Reading a nanobody interface on the ribonuclease P protein

A phenylalanine projects from a helix of our target, the ribonuclease P protein component from Pseudomonadota, and the side chains of a designed nanobody gather around it. Nearby lie target strands carrying both hydrophobic and positively charged residues. Every structure here, and every gain, loss or tie, is a computational estimate rather than a measurement.

Target: MHKADEFSSVFVFRKVRLGKYFKLHYKPNGLELSRLGFMVSKKVHKRANQRNYIKRTIREYFRTHQDSWLPIDLIVRAQRHFDQRQLEQVLAELEQLCAKFKELNAAQNSRSANSLLSTLP

Starting nanobody: QLQLVESGGGLVQAGGSLRLSCTASGSIYDAGWFRQGPGKEREFVAYIDDDDGEAYYADSVKGRFTISRDNAKNTLYLQMNSLKSEDTAVYYCAARYRVGNELELVWGKGTRVTVSS

Predicted complex (target, then binder):
């Protein structure tokens, strides 16, 4: 697959949700389970163990919540460092951003709500 | 809703240069340029990421076109050098802007570029 094709797909076909700590790129995948990717660059934090804390936080949230979501391919980009002092705020943000995926699941299971998904560009 | 207004299109001879601008009515995130030539489907030209500022190009324009942005002016640019007749198209900018917790995609109306031989 060409690099240009990948960027056109990301730019045009993925939806993006934005919070203080995270940017979520997502797309329904038509499978039985969601798939997780994440990006935590050195710009977020220079120390690898701190980046790993961020990755573990994201991975654990995904593992424990994805069963309630419409199956999606999800890329979580960390925008800001956090540690245990901000964890409650971070988890609240993940819940707020990911609530959309639960809404999509409910809409997929409801005949009246399925038409709303057809308005995606 | 955010508005995007392209400018800078026109008639130019092959081998010439042209600079397109896309001014947004507010702050934008990632953005790109697309084009549609006569009888063709809209195709990707260039993209710039808002997280790391990396630029990406279609193979047909690499080395000739440069995408850039001025965040203070909410403006996206496309510098087009060594223009060819096959670059003739309507050029569209597209960008994402924030609406609540969503980044929504918006398109400009386009600016025409004609490259004469």
């Amino acid at each position: 697959m060409h690099k240009a094709d990948e960027f056109s797909s990301v730019f045009v076909f993925r939806k993006v949700r934005l919070g203080k700590y995270f940017k979520l790129h997502y797309k329904p995948n038509g499978l039985e389970l969601s798939r997780l990717g994440f990006m935590v660059s050195k710009k977020v934090h220079k120390r690898a163990n701190q980046r790993n804390y961020i990755k573990r936080t994201i991975r654990e949230y995904f593992r424990t919540h994805q069963d309630s979501w419409l199956p999606i391919d999800l890329i979580v980009r960390a925008q800001r460092h956090f540690d245990q002092r901000q964890l409650e705020q971070v988890l609240a943000e993940l819940e707020q951003l990911c609530a959309k995926f639960k809404e999509l699941n409910a809409a997929q299971n409801s005949r009246s709500a399925n038409s709303l998904l057809s308005t995606l560009p | 809703q955010l508005q995007l207004v392209e400018s800078g299109g026109g008639l130019v001879q092959a081998g010439g240069s042209l600079r397109l601008s896309c001014t947004a009515s507010g702050s934008i995130y990632d953005a790109g340029w697309f084009r549609q030539g006569p009888g063709k489907e809209r195709e990707f030209v260039a993209y710039i990421d808002d997280d790391d500022g990396e630029a990406y190009y279609a193979d047909s324009v690499k080395g000739r076109f440069t995408i850039s942005r001025d965040n203070a002016k909410n403006t996206l640019y496309l510098q087009m050098n060594s223009l060819k007749s096959e670059d003739t198209a309507v050029y569209y900018c597209a960008a994402r802007y924030r609406v609540g917790n969503e980044l929504e995609l918006v398109w400009g109306k386009g600016t025409r570029v004609t490259v004469s031989s």

Residues are numbered sequentially along each chain, without an antibody numbering scheme, which makes that phenylalanine target F11. Mutations are always in the binder. Each mutant is compared with the template, meaning the best design so far.

Problem. Binder Y47 rests against target F7 and F11, and binder Y56 against F7. Is Y47I+Y56N expected to enhance or reduce affinity?

Solution. It is expected to enhance it, and both mutations enter the template. I47 keeps the contact with target F11, N56 keeps the one with F7, and binder D52 gains a salt bridge to target R77. Smaller side chains may let the binder settle better against the helix, but neither mutation can be credited alone.

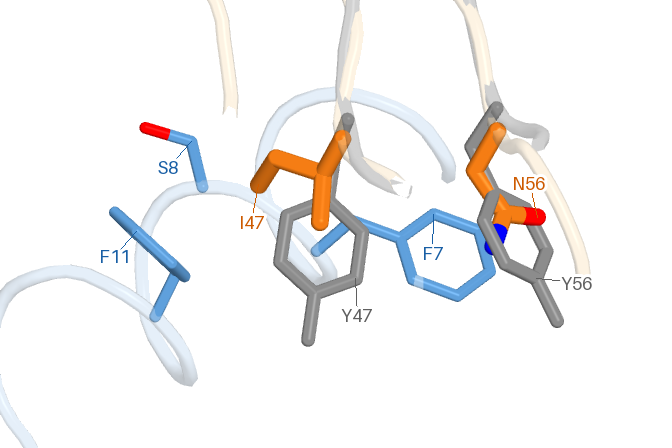
Y47I+Y56N beside target F7, S8 and F11, with old side chains gray, new ones orange and target residues blue. Here and below, any dashes link polar atoms that lie close in one sampled model; some don't hold up in repeat predictions, and the text doesn't count them.

Problem. Binder E102 lies against target R17 and forms a salt bridge with it. Would you expect E102D to loosen the binder's hold?

Solution. No, the predicted hold tightens, and D102 is carried forward. The salt bridge survives without the packing, while binder D52 now meets target K43. Aspartate offers the same charge on a shorter, less flexible arm, which may cost less to hold in place.

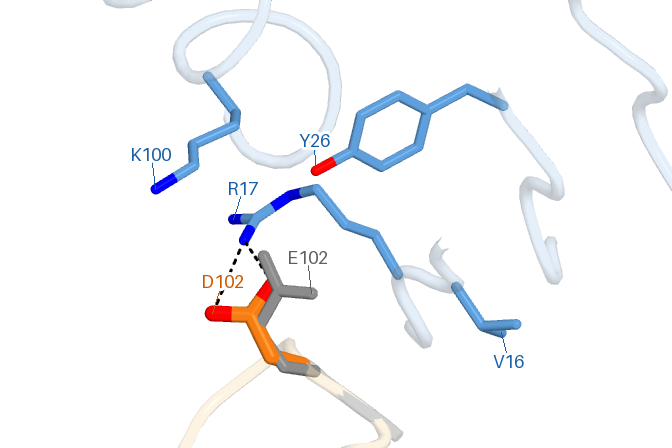
E102D with target V16, R17, Y26 and K100.

Problem. Binder N101 pairs backbone to backbone with target L18, also hydrogen-bonds to that backbone and to target Q96, and touches target L97. Would you expect N101Y to destabilise the complex?

Solution. No, the complex is predicted to be stabilised, so Y101 joins the template. The backbone pairing stays, and the ring lies against target Q96 and L97, probably repaying the lost side-chain hydrogen bonds with buried surface. Elsewhere, binder D51 bonds to target Q79 and binder D102 packs against target R17, while the K43 contact goes.

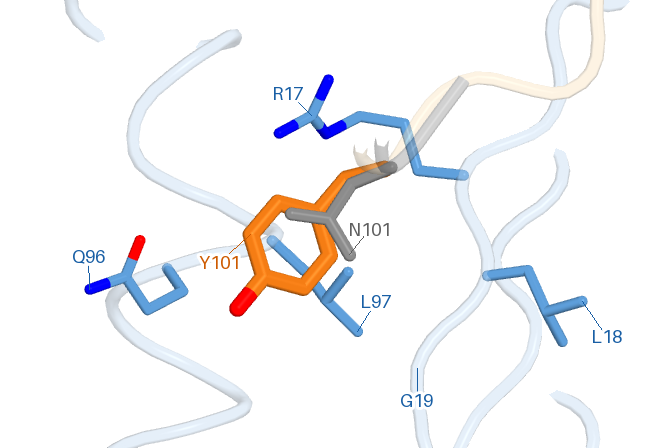
N101Y among target R17, L18, G19, Q96 and L97.

Problem. Binder L103 shares a backbone hydrogen bond with target V16 and nestles against V16 and L18. Does L103Y favour or disfavour binding?

Solution. It strongly disfavours predicted binding, and L103 stays. The mutant cannot be placed reliably on the target, so there are no new contacts to read. Perhaps the long, rigid ring does not fit where leucine does.

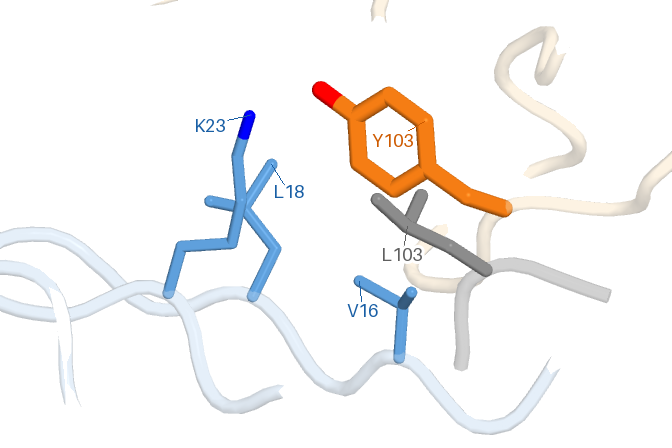
L103Y with target V16, L18 and K23.

Problem. Binder R96 hydrogen-bonds to the target backbone at F11 and R14 and leans on target V16. Imagine the template changed only by R96Y. How would its affinity compare?

Solution. Its computed affinity is much lower, so R96 is retained. Tyrosine preserves the R14 bond and the V16 contact but loses the bond to F11. Arginine can donate to several backbone carbonyls at once, a role that a lone hydroxyl probably cannot fill.

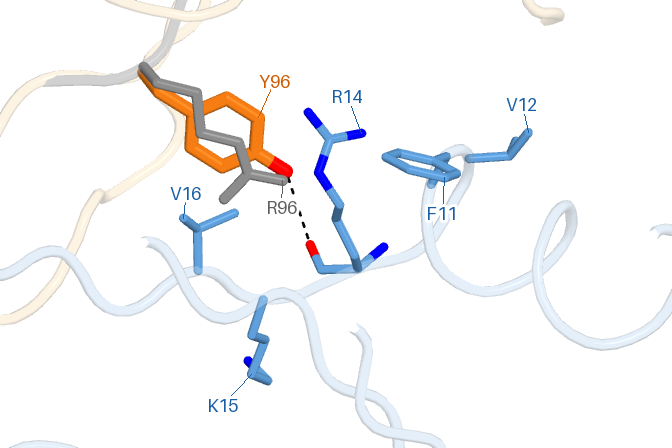
R96Y near target F11, V12, R14, K15 and V16.

Problem. Binder D30 touches target F11 and forms a salt bridge with target K23. Which way does binding move with D30Y?

Solution. Predicted binding moves sharply downward, and the template is unchanged. Y30 meets target F11, V16 and H25 and hydrogen-bonds to H25, but binder D50 takes over the bridge to K23, and binder D51 loses target Q79. Added contact apparently cannot replace a small, charged residue here.

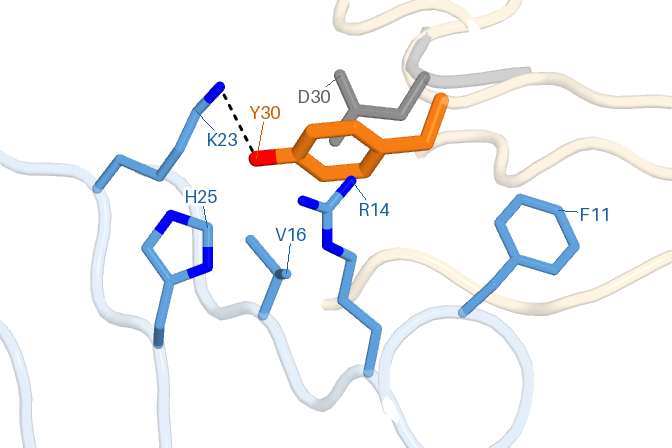
D30Y with target F11, R14, V16, K23 and H25.

Problem. Binder Y101 pairs with the backbone of target L18 and covers target Q96 and L97. Should Y101G be affinity-enhancing or affinity-reducing?

Solution. It is expected to be strongly reducing, and Y101 remains. Glycine keeps the backbone bond but none of the packing. Binder D51 also loses target K23 and Q79, and binder D102 no longer packs against target R17. The missing ring and a floppier loop may both contribute.

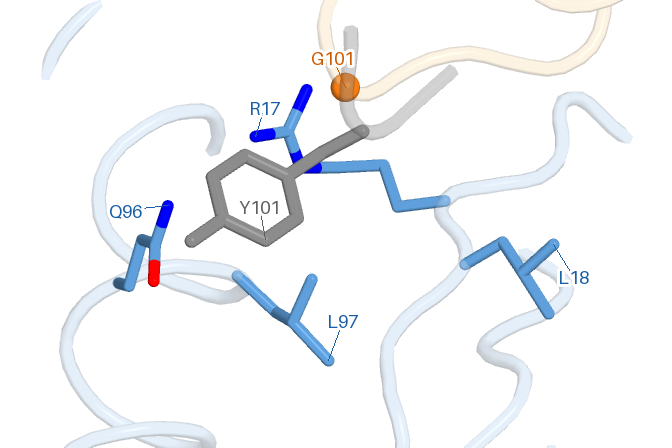
Y101G beside target R17, L18, Q96 and L97.

Problem. Binder L103 contacts target V16 and L18 and pairs with the V16 backbone. Would L103I, a swap between isomers, loosen the hold?

Solution. Yes, the modelled hold loosens greatly, and we keep leucine. Isoleucine still touches both residues, but the backbone bond disappears and the binder shifts. Binder D30 and F34 leave target F11, F34 meets target F13, and binder D50 replaces D30 at target K23. Branching next to the backbone may disturb the strand pairing, with effects across the interface.

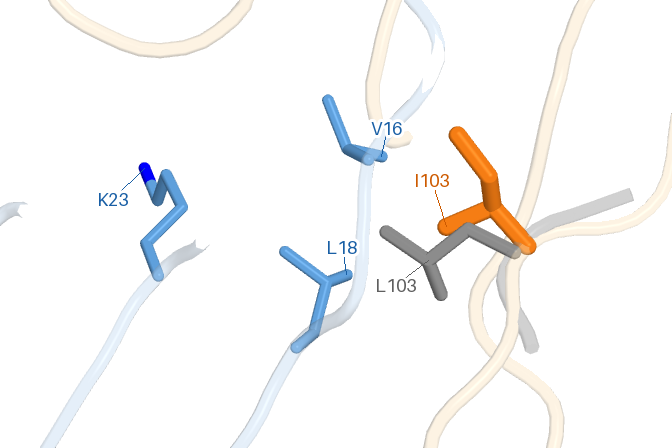
L103I with target V16, L18 and K23.

Problem. Binder Y101 engages target L18, Q96 and L97, while binder D102 touches target R17 and pairs with its charge. Would Y101W+D102F destabilise the complex?

Solution. Yes, severe destabilisation is predicted, and neither mutation is kept. No trustworthy bound arrangement emerges. Removing the acid beside R17 is a plausible cause, but its effect cannot be separated from that of the larger ring at 101.

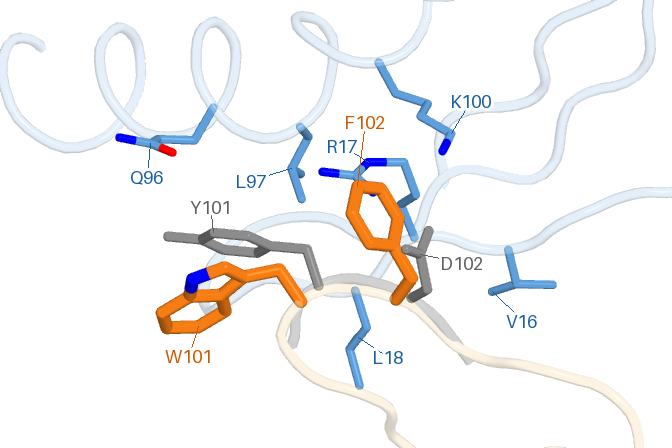
Y101W+D102F laid onto the template's pose, with target V16, R17, L18, Q96, L97 and K100.

Problem. Binder Y29 lies against target L18. Does Y29M favour or disfavour binding?

Solution. It disfavours binding in the prediction, so Y29 stays. Methionine only grazes L18. Although hydrophobic, its flexible chain probably offers the leucine a less dependable surface than a flat ring does.

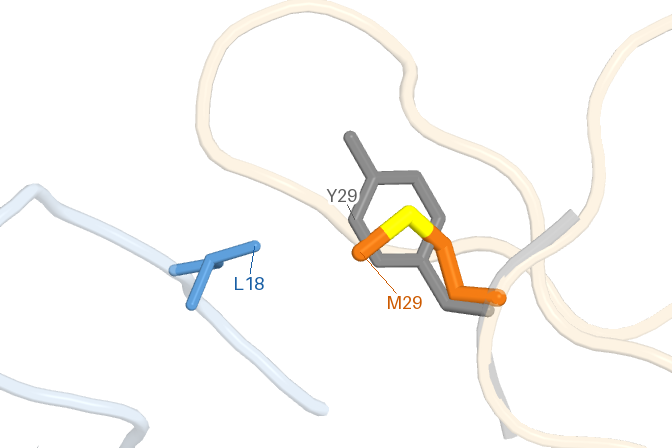
Y29M beside target L18.

Problem. Binder D51 forms salt bridges with target K23 and R77, rests on R77 and hydrogen-bonds to target Q79. How would a binder differing only by D51Q compare in affinity?

Solution. Predicted affinity is comparable, and the template keeps D51. Glutamine hydrogen-bonds to target R77 and the backbone of A78 and Q79, and packs against R77 and Q79. These contacts may make up for the lost salt bridges.

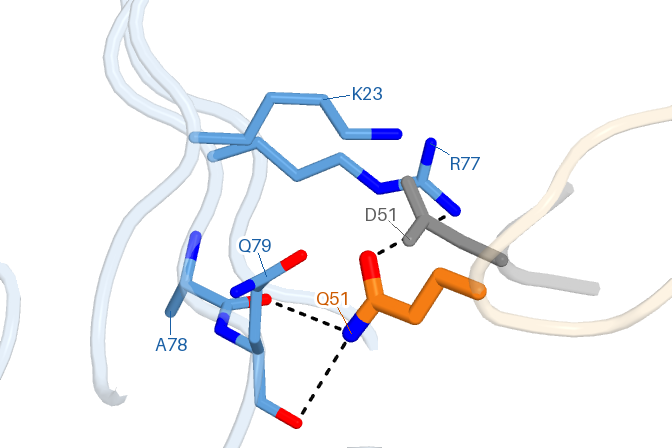
D51Q among target K23, R77, A78 and Q79.

Problem. Binder D102 sits against target R17 in a salt bridge. In which direction does binding move with D102W?

Solution. Steeply downward, by prediction, and D102 is retained. The bound position is too uncertain for its contacts to be read, and lost charge or added bulk could be responsible. We do learn that a large aromatic at 102 can be damaging with Y101 untouched.

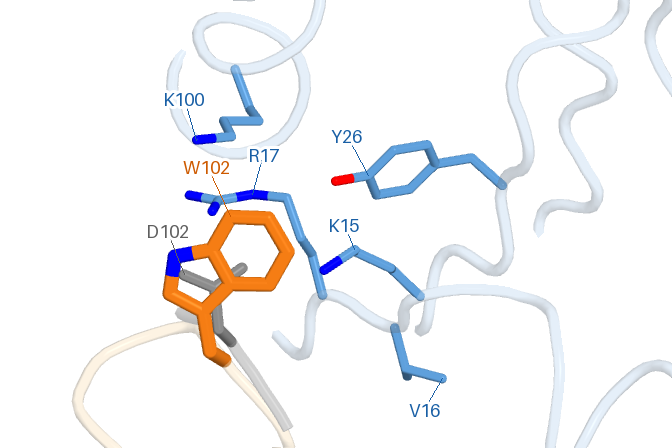
D102W with target K15, V16, R17, Y26 and K100.

Problem. Binder R98 lies along target L18 and hydrogen-bonds to its backbone. Is R98T expected to enhance or reduce affinity?

Solution. It is expected to reduce it, so R98 stays. Threonine scarcely reaches L18, and the hydrogen bond is gone, probably because the side chain is too short. Elsewhere, binder F44 gains contact with target F7, and binder D51 loses its bond to target Q79.

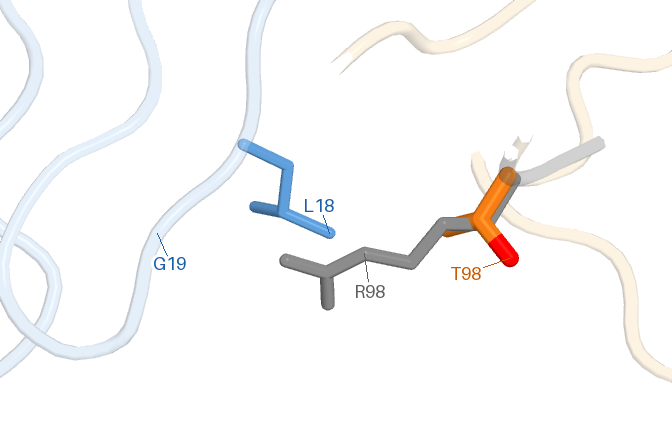
R98T near target L18 and G19.

Problem. Binder D30 sits between target F11, which it touches, and target K23, its salt-bridge partner. Would you expect D30L to loosen the binder's grip?

Solution. Yes, the predicted grip is far looser, and D30 remains. Leucine touches F11, but binder I47 no longer does. Binder D50 picks up target K23 and binder D52 meets target K43, without rescuing the mutant. As with tyrosine, the likely lesson is that the small acid matters at this particular position.

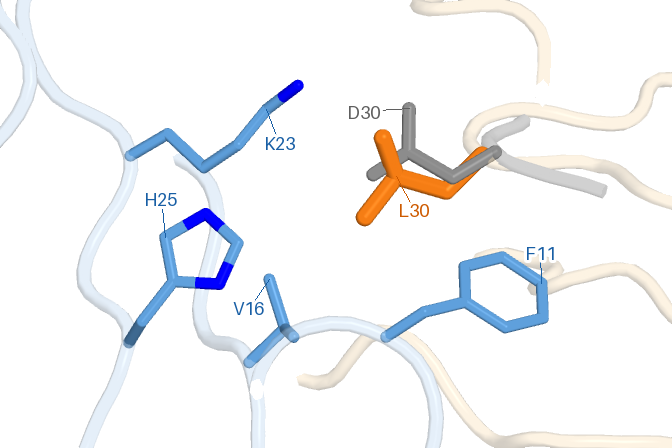
D30L with target F11, V16, K23 and H25.

Problem. Binder D51 pairs with the charges of target K23 and R77 and bonds to target Q79. Would D51N destabilise the complex?

Solution. No, computed stability stays about the same, and the template stands. Asparagine hydrogen-bonds to K23 and Q79 and still rests on R77, while binder D52 gains a salt bridge to target K43. Both amides suggest that polar contacts suffice here, perhaps because binder D49 and D52 already supply charge to R77.

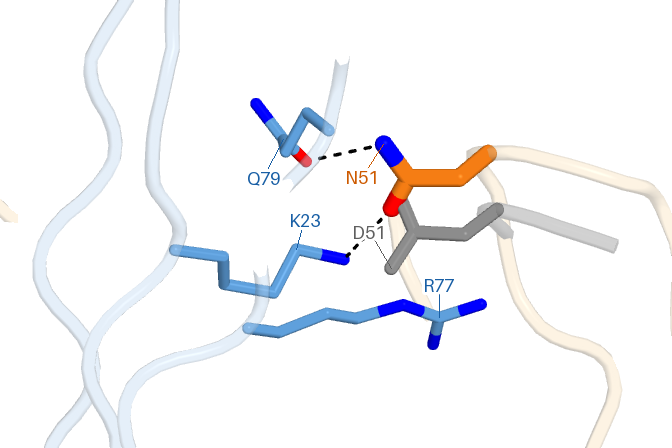
D51N beside target K23, R77 and Q79.

Problem. Binder R98 gives target L18 both packing and a hydrogen bond to its backbone. Would you say R98H favours or disfavours binding?

Solution. It heavily disfavours modelled binding and is set aside. Histidine keeps the packing but, like threonine, loses the hydrogen bond, which suggests that arginine's reach to the backbone matters. The contacts do not explain why histidine fares worse than threonine.

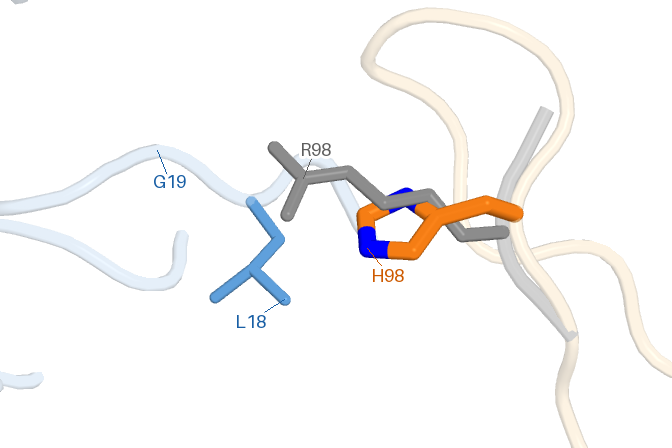
R98H with target L18 and G19.

Problem. Binder A31 only brushes target F11. Imagine the template with just A31P added. How would its affinity compare?

Solution. Expected affinity is roughly unchanged, and A31 stays. Proline makes no consistent contact with the target. There is little to lose here, and the binder's backbone seems to tolerate the constraint.

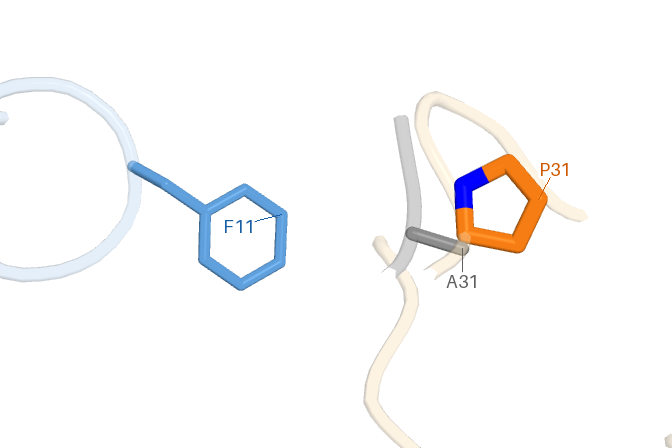
A31P near target F11.

Problem. Binder Y29 rests on target L18, while binder Y101 pairs with the L18 backbone and covers target Q96 and L97. Where does binding go with Y29S+Y101F?

Solution. Predicted binding goes down, and neither mutation is adopted. F101 preserves the tyrosine's contacts, whereas S29 leaves L18 and only skims target K23. That points to position 29, in agreement with Y29M, although this pair does not isolate it.

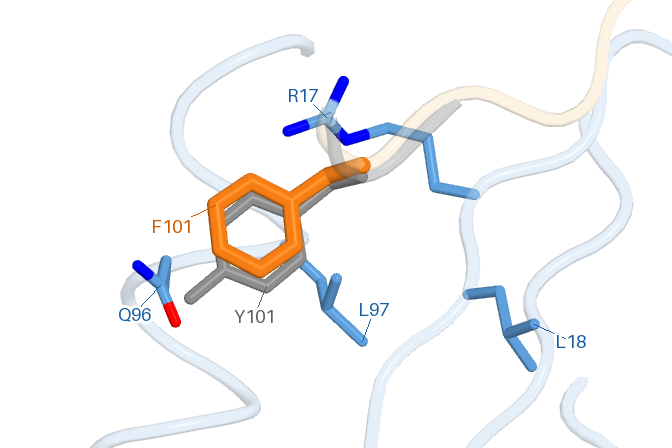
Y101F with target R17, L18, Q96 and L97.

The best design overall carries Y47I+Y56N+N101Y+E102D. It is predicted to bind far better than the starting nanobody, and its interface is modelled with confidence.

Final nanobody: QLQLVESGGGLVQAGGSLRLSCTASGSIYDAGWFRQGPGKEREFVAIIDDDDGEANYADSVKGRFTISRDNAKNTLYLQMNSLKSEDTAVYYCAARYRVGYDLELVWGKGTRVTVSS

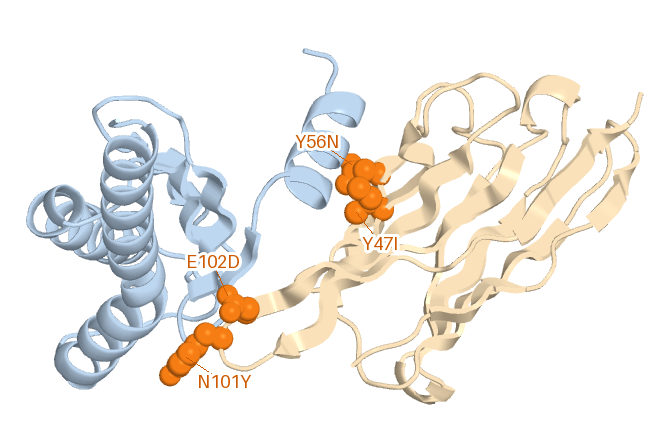
The whole final complex, with the target pale blue, the binder pale orange and side chains that differ from the start as orange spheres.

What, then, does this target want from a binder? Along its V16 to L18 strand, the predictions favour backbone pairing through binder positions 101 and 103, with tyrosine at 101 to cover target Q96 and L97, aspartate at 102 for target R17, and leucine at 103. They also favour binder arginines at 96 and 98 to reach the target backbone, and a ring at 29 against target L18.

Around target F11, the favoured design offers a hydrophobic surface that includes binder F34, I47, A94 and L105, with I47 and N56 preferred as a pair over tyrosines. Binder D30 borders this patch and bridges to target K23. Binder acids face target R77, though position 51 accepts a neutral amide, and position 31 tolerates proline. The predictions argue against trading the acids at 30 or 102 for bulky uncharged residues, replacing either arginine, stripping the rings from 29 or 101, or putting tyrosine or even isoleucine at 103.